# Substitutions in a nanobody against a CopG family regulator

The target is a CopG family transcriptional regulator from a Betaproteobacteria bacterium, possibly just one domain of it.

Target sequence: MNIGYVALTIPDDVVTWINGHFREIDRATAIGLLEDAVDEWDKPVEARLLRCLVIGARGDIDRLSDLVEELRIDNEDVILSGEYESRGGDLVKVRDLNEPLGDS

Starting nanobody, numbered sequentially along the chain: DVQLVESGGGLVQPGGSLRLSCAASESILSKYIMAWYRQGPGEQRELVAVITKGGLTSYADSVKGRFTISRDNAKNMVYLLMSNLRPEDTAVYYCNRVGHTPWGQGTQVTVSS

The predicted pose of the binder on its target:
């Protein structure tokens, strides 16, 4: 019943992104995976990292699960997956995910 | 390793109801996002319903409004209440944590006149 407190931990722009890019059947799972990441850490998970997770997943729920597990190890691969793309064999920063997701 | 045992399937007429149960060998279901899947004859296994640790649910369009997933963490159980059953719901139903590979034997649901 009190799911709202955990949903309030997930920023609105991230929830909106999930609803726009993940299959309807996967949306509870996507939110649940992010909630698990928040619950497993000693400190609040930054909105930037949550944005990196959902952007890096590219609507693929299995990929999101992999990225959440990677975050348990360290956050660098998660940041690379969300903010960077490979162009000509080089990693190039293409998004600043300290900013809210604007593309719904 | 946690083993999952599905039960509650059977033969039912169209429009009928069944409740499927999922029991775990260990008291750890509360730690996982849990789901029901189904596989009809000659079909791929498909995700039917999901429930998070906090109780948030999602459903496949084909079952929305007719099926309800629930969990009872104290009893270490997950349920699927199926109402207004249709012949196309005929399948073996499986319970699993989302993303986990080993499958139980499932429970057969047959909807036929």
């Amino acid at each position: 019943m009190n799911i709202g407190y955990v949903a309030l931990t997930i920023p609105d722009d991230v929830v909106t992104w999930i609803n726009g890019h993940f299959r309807e059947i996967d949306r509870a799972t996507a939110i649940g995976l992010l909630e698990d990441a928040v619950d497993e850490w000693d400190k609040p998970v930054e909105a930037r990292l949550l944005r990196c997770l959902v952007i890096g997943a590219r609507g693929d729920i299995d990929r999101l699960s992999d990225l959440v597990e990677e975050l348990r190890i360290d956050n660098e691969d998660v940041i690379l997956s969300g903010e960077y793309e490979s162009r000509g064999g080089d990693l190039v920063k293409v998004r600043d995910l300290n900013e809210p997701l604007g593309d719904s | 390793d946690v083993q999952l045992v599905e039960s509650g399937g059977g033969l039912v007429q169209p429009g009928g109801s069944l409740r499927l149960s999922c029991a775990a060998s260990e008291s750890i279901l509360s730690k996982y996002i849990m789901a029901w899947y189904r596989q009809g004859p000659g079909e791929q296994r498909e995700l039917v319903a999901v429930i998070t640790k906090g109780g948030l649910t999602s459903y496949a369009d084909s079952v929305k409004g007719r099926f309800t997933i629930s969990r009872d963490n104290a009893k270490n159980m997950v349920y699927l209440l199926m109402s207004n059953l249709r012949p196309e719901d005929t399948a073996v139903y499986y319970c699993n944590r989302v993303g986990h590979t080993p499958w139980g034997q499932g429970t057969q649901v047959t909807v036929s006149s």

Every structure and effect on binding described here comes from computation, not experiment.

## Trial 1: S58Y

With S58Y included, the binder is predicted to fall far behind the starting design, our current lead. Ser58, in the binder's CDR2 loop, rests against target Ile25 and hydrogen-bonds to the backbone of target Ala28. The tyrosine variant has no reliable placement on the target, perhaps because a ring cannot fit so close to that backbone.

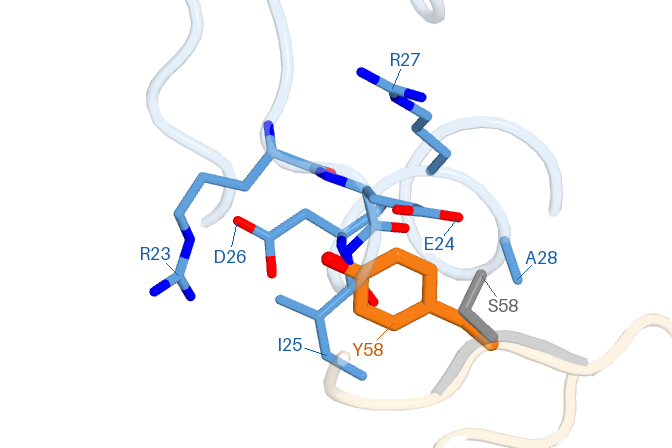
S58Y overlaid on the earlier pose near target Ile25 and Ala28, with the old side chain gray, the new one orange and target residues blue. These views use one predicted model apiece and draw its polar contacts as dashes; the text goes by what most predictions agree on, which may be fewer bonds.

## Trial 2: G55E

The G55E variant's predicted binding is far weaker than the current lead's. Binder Gly55, also in CDR2, has no consistent target contact, yet glutamate here leaves the docking uncertain. Lost contacts cannot explain this, but the loop may need glycine's flexibility.

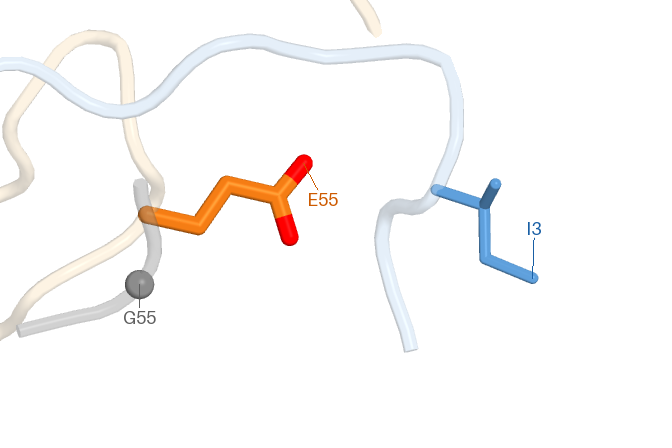
G55E beside target Ile3.

## Trial 3: I33Y

For the I33Y variant, the modelled interface binds much worse. Ile33, in the binder's CDR1, lies against target Gly32, where the lack of a side chain leaves the helix backbone exposed. Tyrosine yields no dependable complex and may be the wrong shape for that surface.

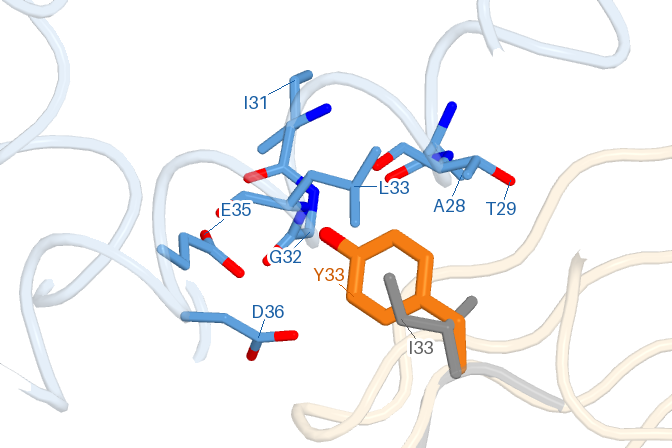
I33Y overlaid on the earlier pose, with target Gly32, Leu33 and their neighbours.

## Trial 4: T52P

As long as T52P is present, the binder is expected to badly underperform the current lead. Binder Thr52, in CDR2, sits against target Ala28, while the proline variant finds no convincing position. Proline removes a backbone NH and restricts rotation, which could distort the loop.

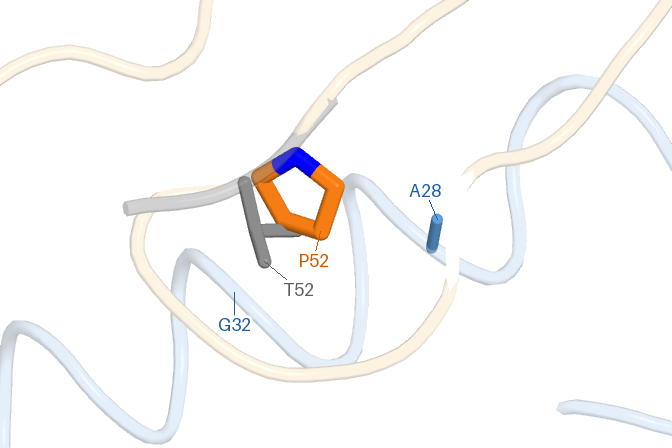
T52P overlaid on the earlier pose near target Ala28 and Gly32.

## Trial 5: G55S

The G55S variant's computed binding falls far short of the current lead's. Again the binder gives up no steady contact at Gly55, and again its placement becomes unreliable. Serine is small and neutral, so glutamate's charge and length are unlikely to be the whole story.

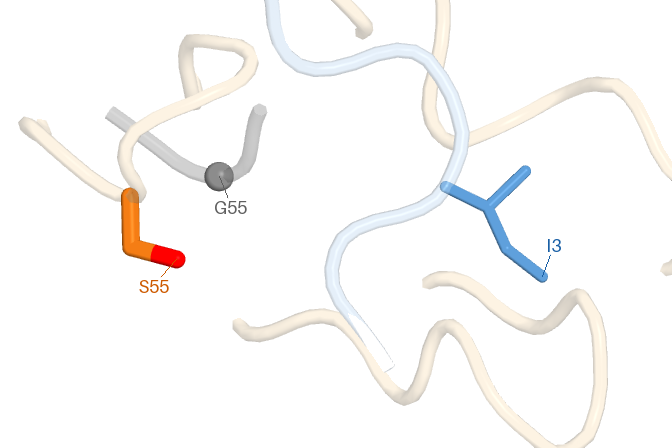
G55S beside target Ile3.

## Trial 6: G55V

For the G55V variant, the interface is predicted to be far weaker, with no trustworthy binding arrangement. Charged, polar and hydrophobic replacements for binder Gly55 all fare alike. This suggests the loop takes a backbone shape that only glycine adopts comfortably.

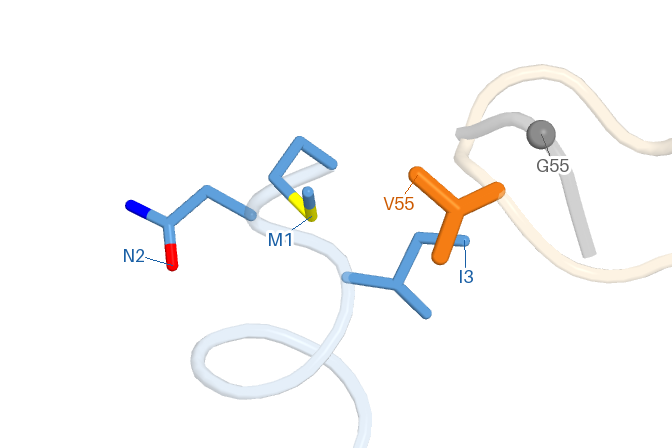
G55V overlaid on the earlier pose near target Met1, Asn2 and Ile3.

## Trial 7: Y59D

Carrying Y59D, the binder is predicted to trail the current lead by a wide margin. Tyr59, at the end of the binder's CDR2, only grazes target Ile25, yet aspartate leaves the complex poorly defined. So faint a contact hardly explains the loss.

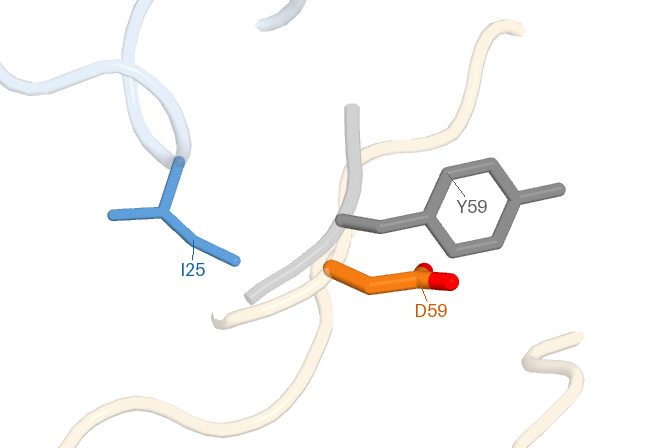
Y59D beside target Ile25.

## Trial 8: Y59G

The Y59G variant's modelled binding is far poorer than the current lead's. Removing the side chain costs only that light touch on target Ile25, but no credible docking remains. The ring may matter mainly for supporting the nanobody's own structure.

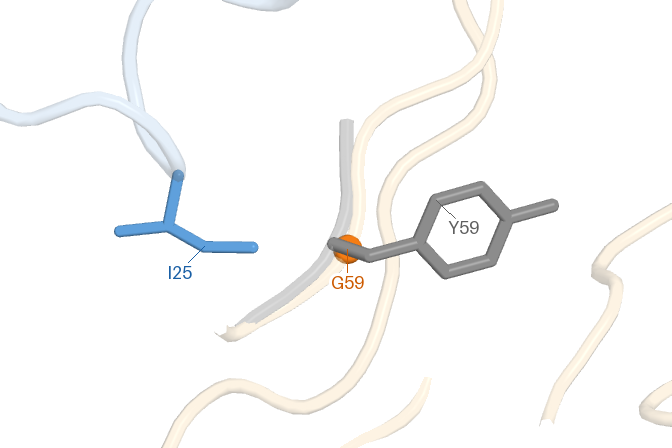
Y59G overlaid on the earlier pose near target Ile25.

## Trial 9: S58K

For the S58K variant, the computed interface binds far worse, and the binder's position is uncertain. Lysine can donate hydrogen bonds, but its amine sits much farther out than the serine hydroxyl that reaches target Ala28. Like tyrosine, it is probably too large.

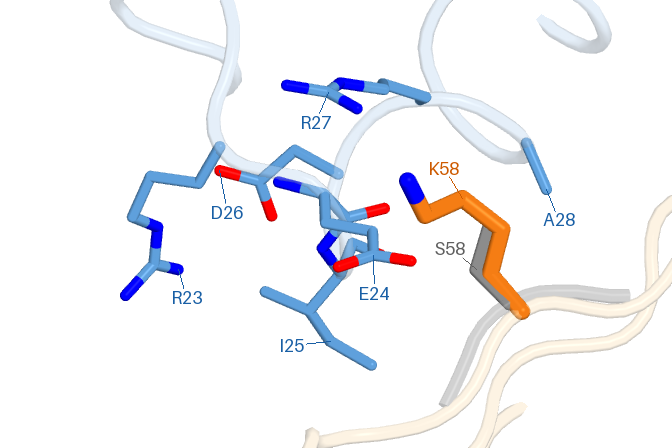
S58K overlaid on the earlier pose near target Glu24, Ile25 and Ala28.

## Trial 10: T57F

With T57F in place, the binder is expected to do far worse than the current lead. Binder Thr57, in CDR2, just brushes target Ala28, and the phenylalanine variant has no well-defined fit. The old contact explains little, though a bulky ring might disturb the loop.

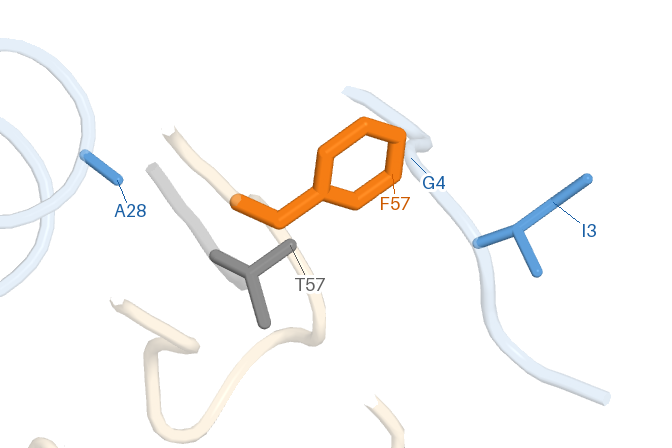
T57F with target Ile3, Gly4 and Ala28.

## Trial 11: V98M

The V98M variant's predicted binding lags far behind the current lead's. Val98, in the binder's CDR3, makes only glancing contact with target Thr29. Methionine is also hydrophobic but gives no dependable complex, perhaps because valine's compact, branched shape steadies the loop.

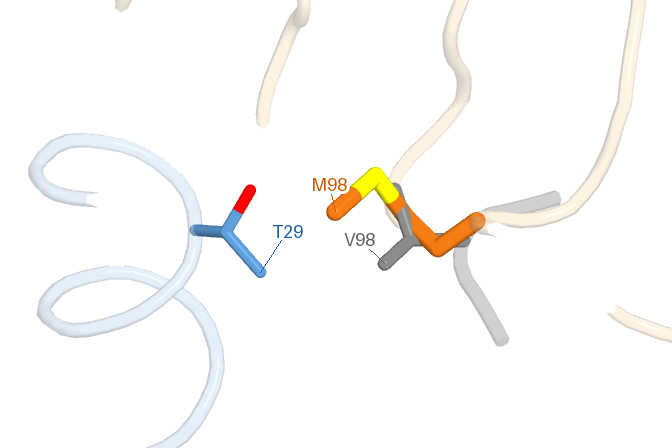
V98M overlaid on the earlier pose near target Thr29.

## Trial 12: V98Q

For the V98Q variant, the modelled interface is much weaker. Glutamine could in principle hydrogen-bond to target Thr29, which valine only skims, but the docking is unreliable. Both replacements are longer and more flexible than valine, pointing to shape more than polarity.

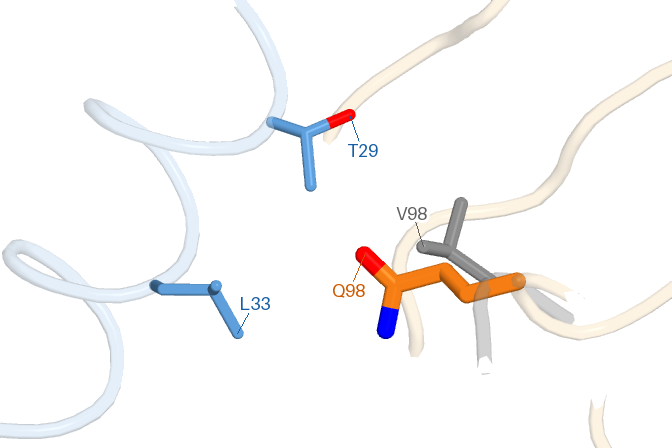
V98Q overlaid on the earlier pose near target Thr29 and Leu33.

## Trial 13: Y59R

As long as Y59R is included, the binder is predicted to sit far below the current lead. The marginal contact with target Ile25 again gives way to an uncertain complex. Neither charge nor glycine can stand in for binder Tyr59, consistent with a structural role for its ring.

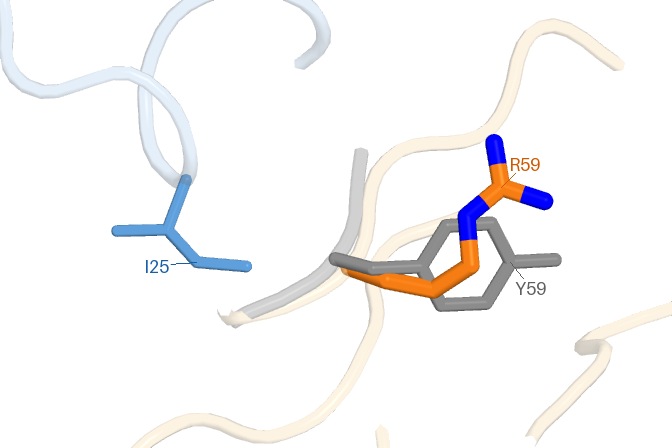
Y59R overlaid on the earlier pose near target Ile25.

## Trial 14: I33V

The I33V variant's computed binding is far worse than the current lead's. Valine is only one carbon shorter than the isoleucine covering target Gly32, yet the binder has no reliable placement. With tyrosine also disfavored, this spot seems to need a close match in size.

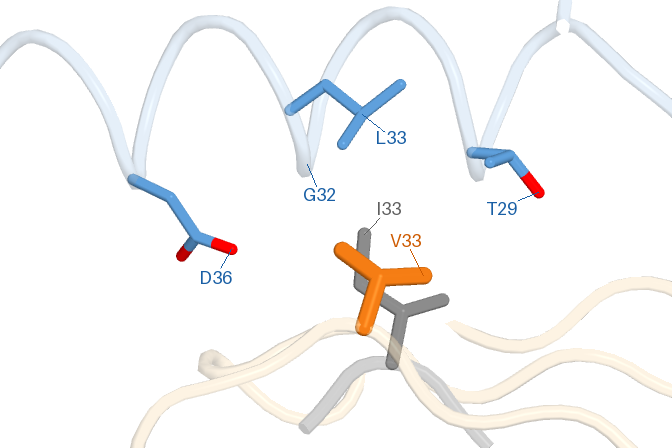
I33V with target Thr29, Gly32, Leu33 and Asp36.

## Trial 15: G54R

For the G54R variant, the interface is predicted to bind far better. Binder Gly54, in CDR2, has no steady contact. Arginine lies against target Tyr5 and Leu8, hydrogen-bonds to Tyr5 and the Val6 backbone, and forms a salt bridge with Glu35. Its long stem and positive tip suit a patch mixing hydrophobic and acidic groups.

Nearby, binder Leu56 gains contact with target Asn2 and Tyr5, and binder Thr57 hydrogen-bonds to Asn2. The gain plausibly comes from engaging the target's N-terminal segment as a whole. G54R is carried forward as the current lead.

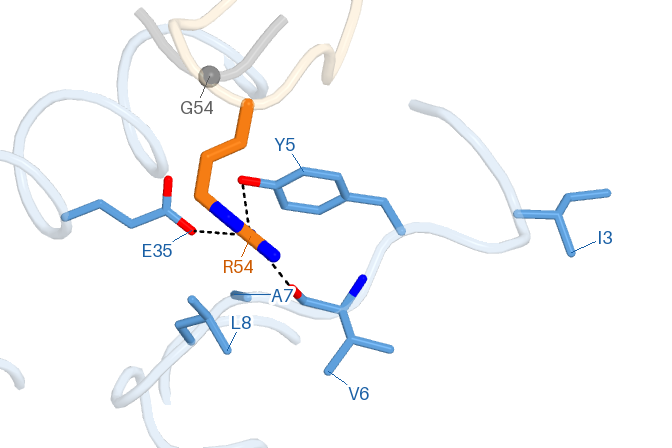
G54R with target Tyr5, Val6, Leu8 and Glu35.

## Trial 16: S58Y

With S58Y added alongside Arg54, the binder is predicted to greatly underperform the current lead. Binder Ser58 now hydrogen-bonds to the backbones of target Glu24 and Ala28 while touching Ile25. Tyrosine again leaves the docking unresolved, suggesting that the extra contacts elsewhere cannot offset crowding here.

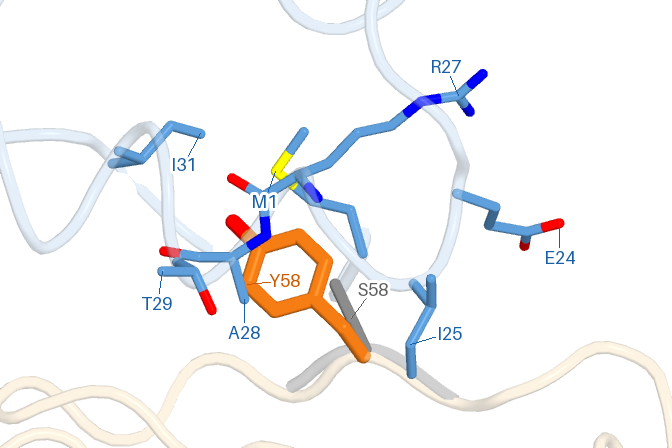
S58Y overlaid on the earlier pose near target Glu24, Ile25 and Ala28.

## Trial 17: G99M

The G99M variant's predicted binding outperforms the current lead's. Gly99, in the binder's CDR3, has no lasting contact, whereas methionine reaches target Ile61 and Ser65. Its flexible, nonpolar chain probably helps by covering the isoleucine. Binder Val98 also settles against target Thr29, although binder Leu56 loses its contact with Asn2. G99M joins G54R in the current lead.

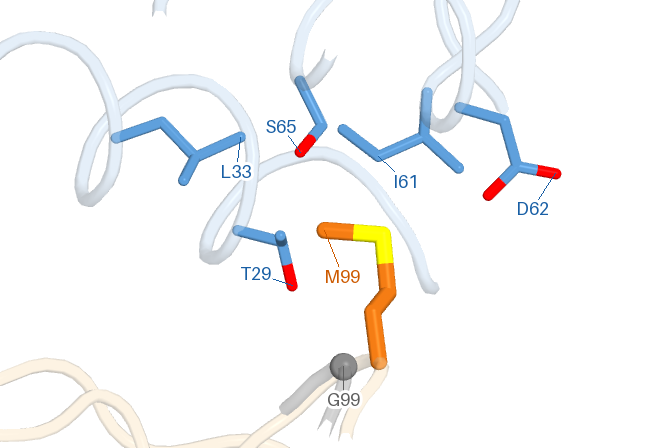
G99M with target Thr29, Leu33, Ile61, Asp62 and Ser65.

## Trial 18: L56S

For the L56S variant, the modelled interface binds worse. Binder Leu56, in CDR2, nestles among target Met1, Tyr5, Ala28 and Ile31. Serine keeps only faint contact with the last two, and is likely too short and polar to fill this hydrophobic patch. Leucine stays.

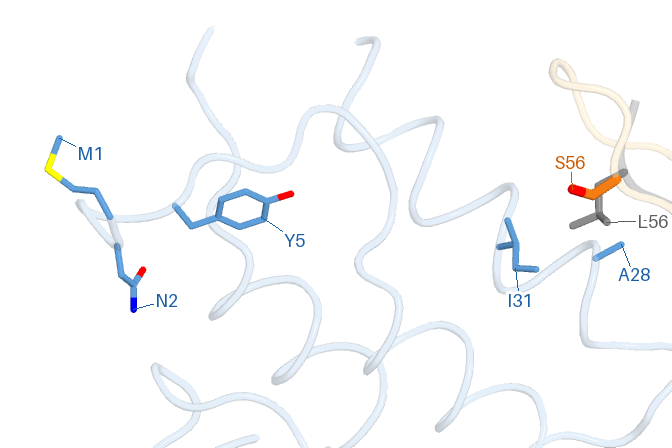
L56S with target Met1, Asn2, Tyr5, Ala28 and Ile31.

## The resulting design

The best design overall combines G54R and G99M. Its complex is modelled with confidence, and its predicted binding is far better than the starting nanobody's.

Final sequence: DVQLVESGGGLVQPGGSLRLSCAASESILSKYIMAWYRQGPGEQRELVAVITKRGLTSYADSVKGRFTISRDNAKNMVYLLMSNLRPEDTAVYYCNRVMHTPWGQGTQVTVSS

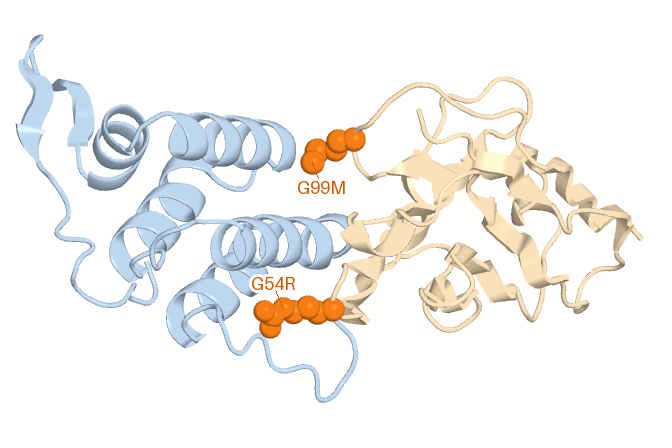
The final complex, with the target pale blue, the binder pale orange and the substituted side chains as orange spheres.

## What this target wants from a binder

The predictions favor a close fit along the target's helical surface from Glu24 to Glu40, carried mostly by CDR2. That means small, polar Ser58 against the Glu24 and Ala28 backbones, Thr52 against Ala28 and Gly32, and Ile33 over target Gly32 and Leu33. Hydrophobic Leu56 fills the patch between that surface and the target's N-terminus, while the binder's backbone at Gly55 and Thr57 hydrogen-bonds to target Asn2.

They also favor a long, positive side chain at binder position 54. In the final model, Arg54 still lies against target Tyr5, but its salt bridge is with Asp39 instead of Glu35, so the exact partner is uncertain. Binder Lys53 pairs with target Asp36 and Glu40, and binder Lys64 with Glu24, though neither lysine is varied here. In CDR3, compact Val98 meets target Thr29, and a longer nonpolar residue at 99 extends the interface to Ile61 and Ser65.

The predictions argue against bulk at binder positions 57 and 58, proline at 52, a small polar residue at 56, a longer chain at 98 and resizing Ile33. They also favor keeping Gly55 and Tyr59, which tolerate none of the substitutions tried in the starting design despite having little direct contact there.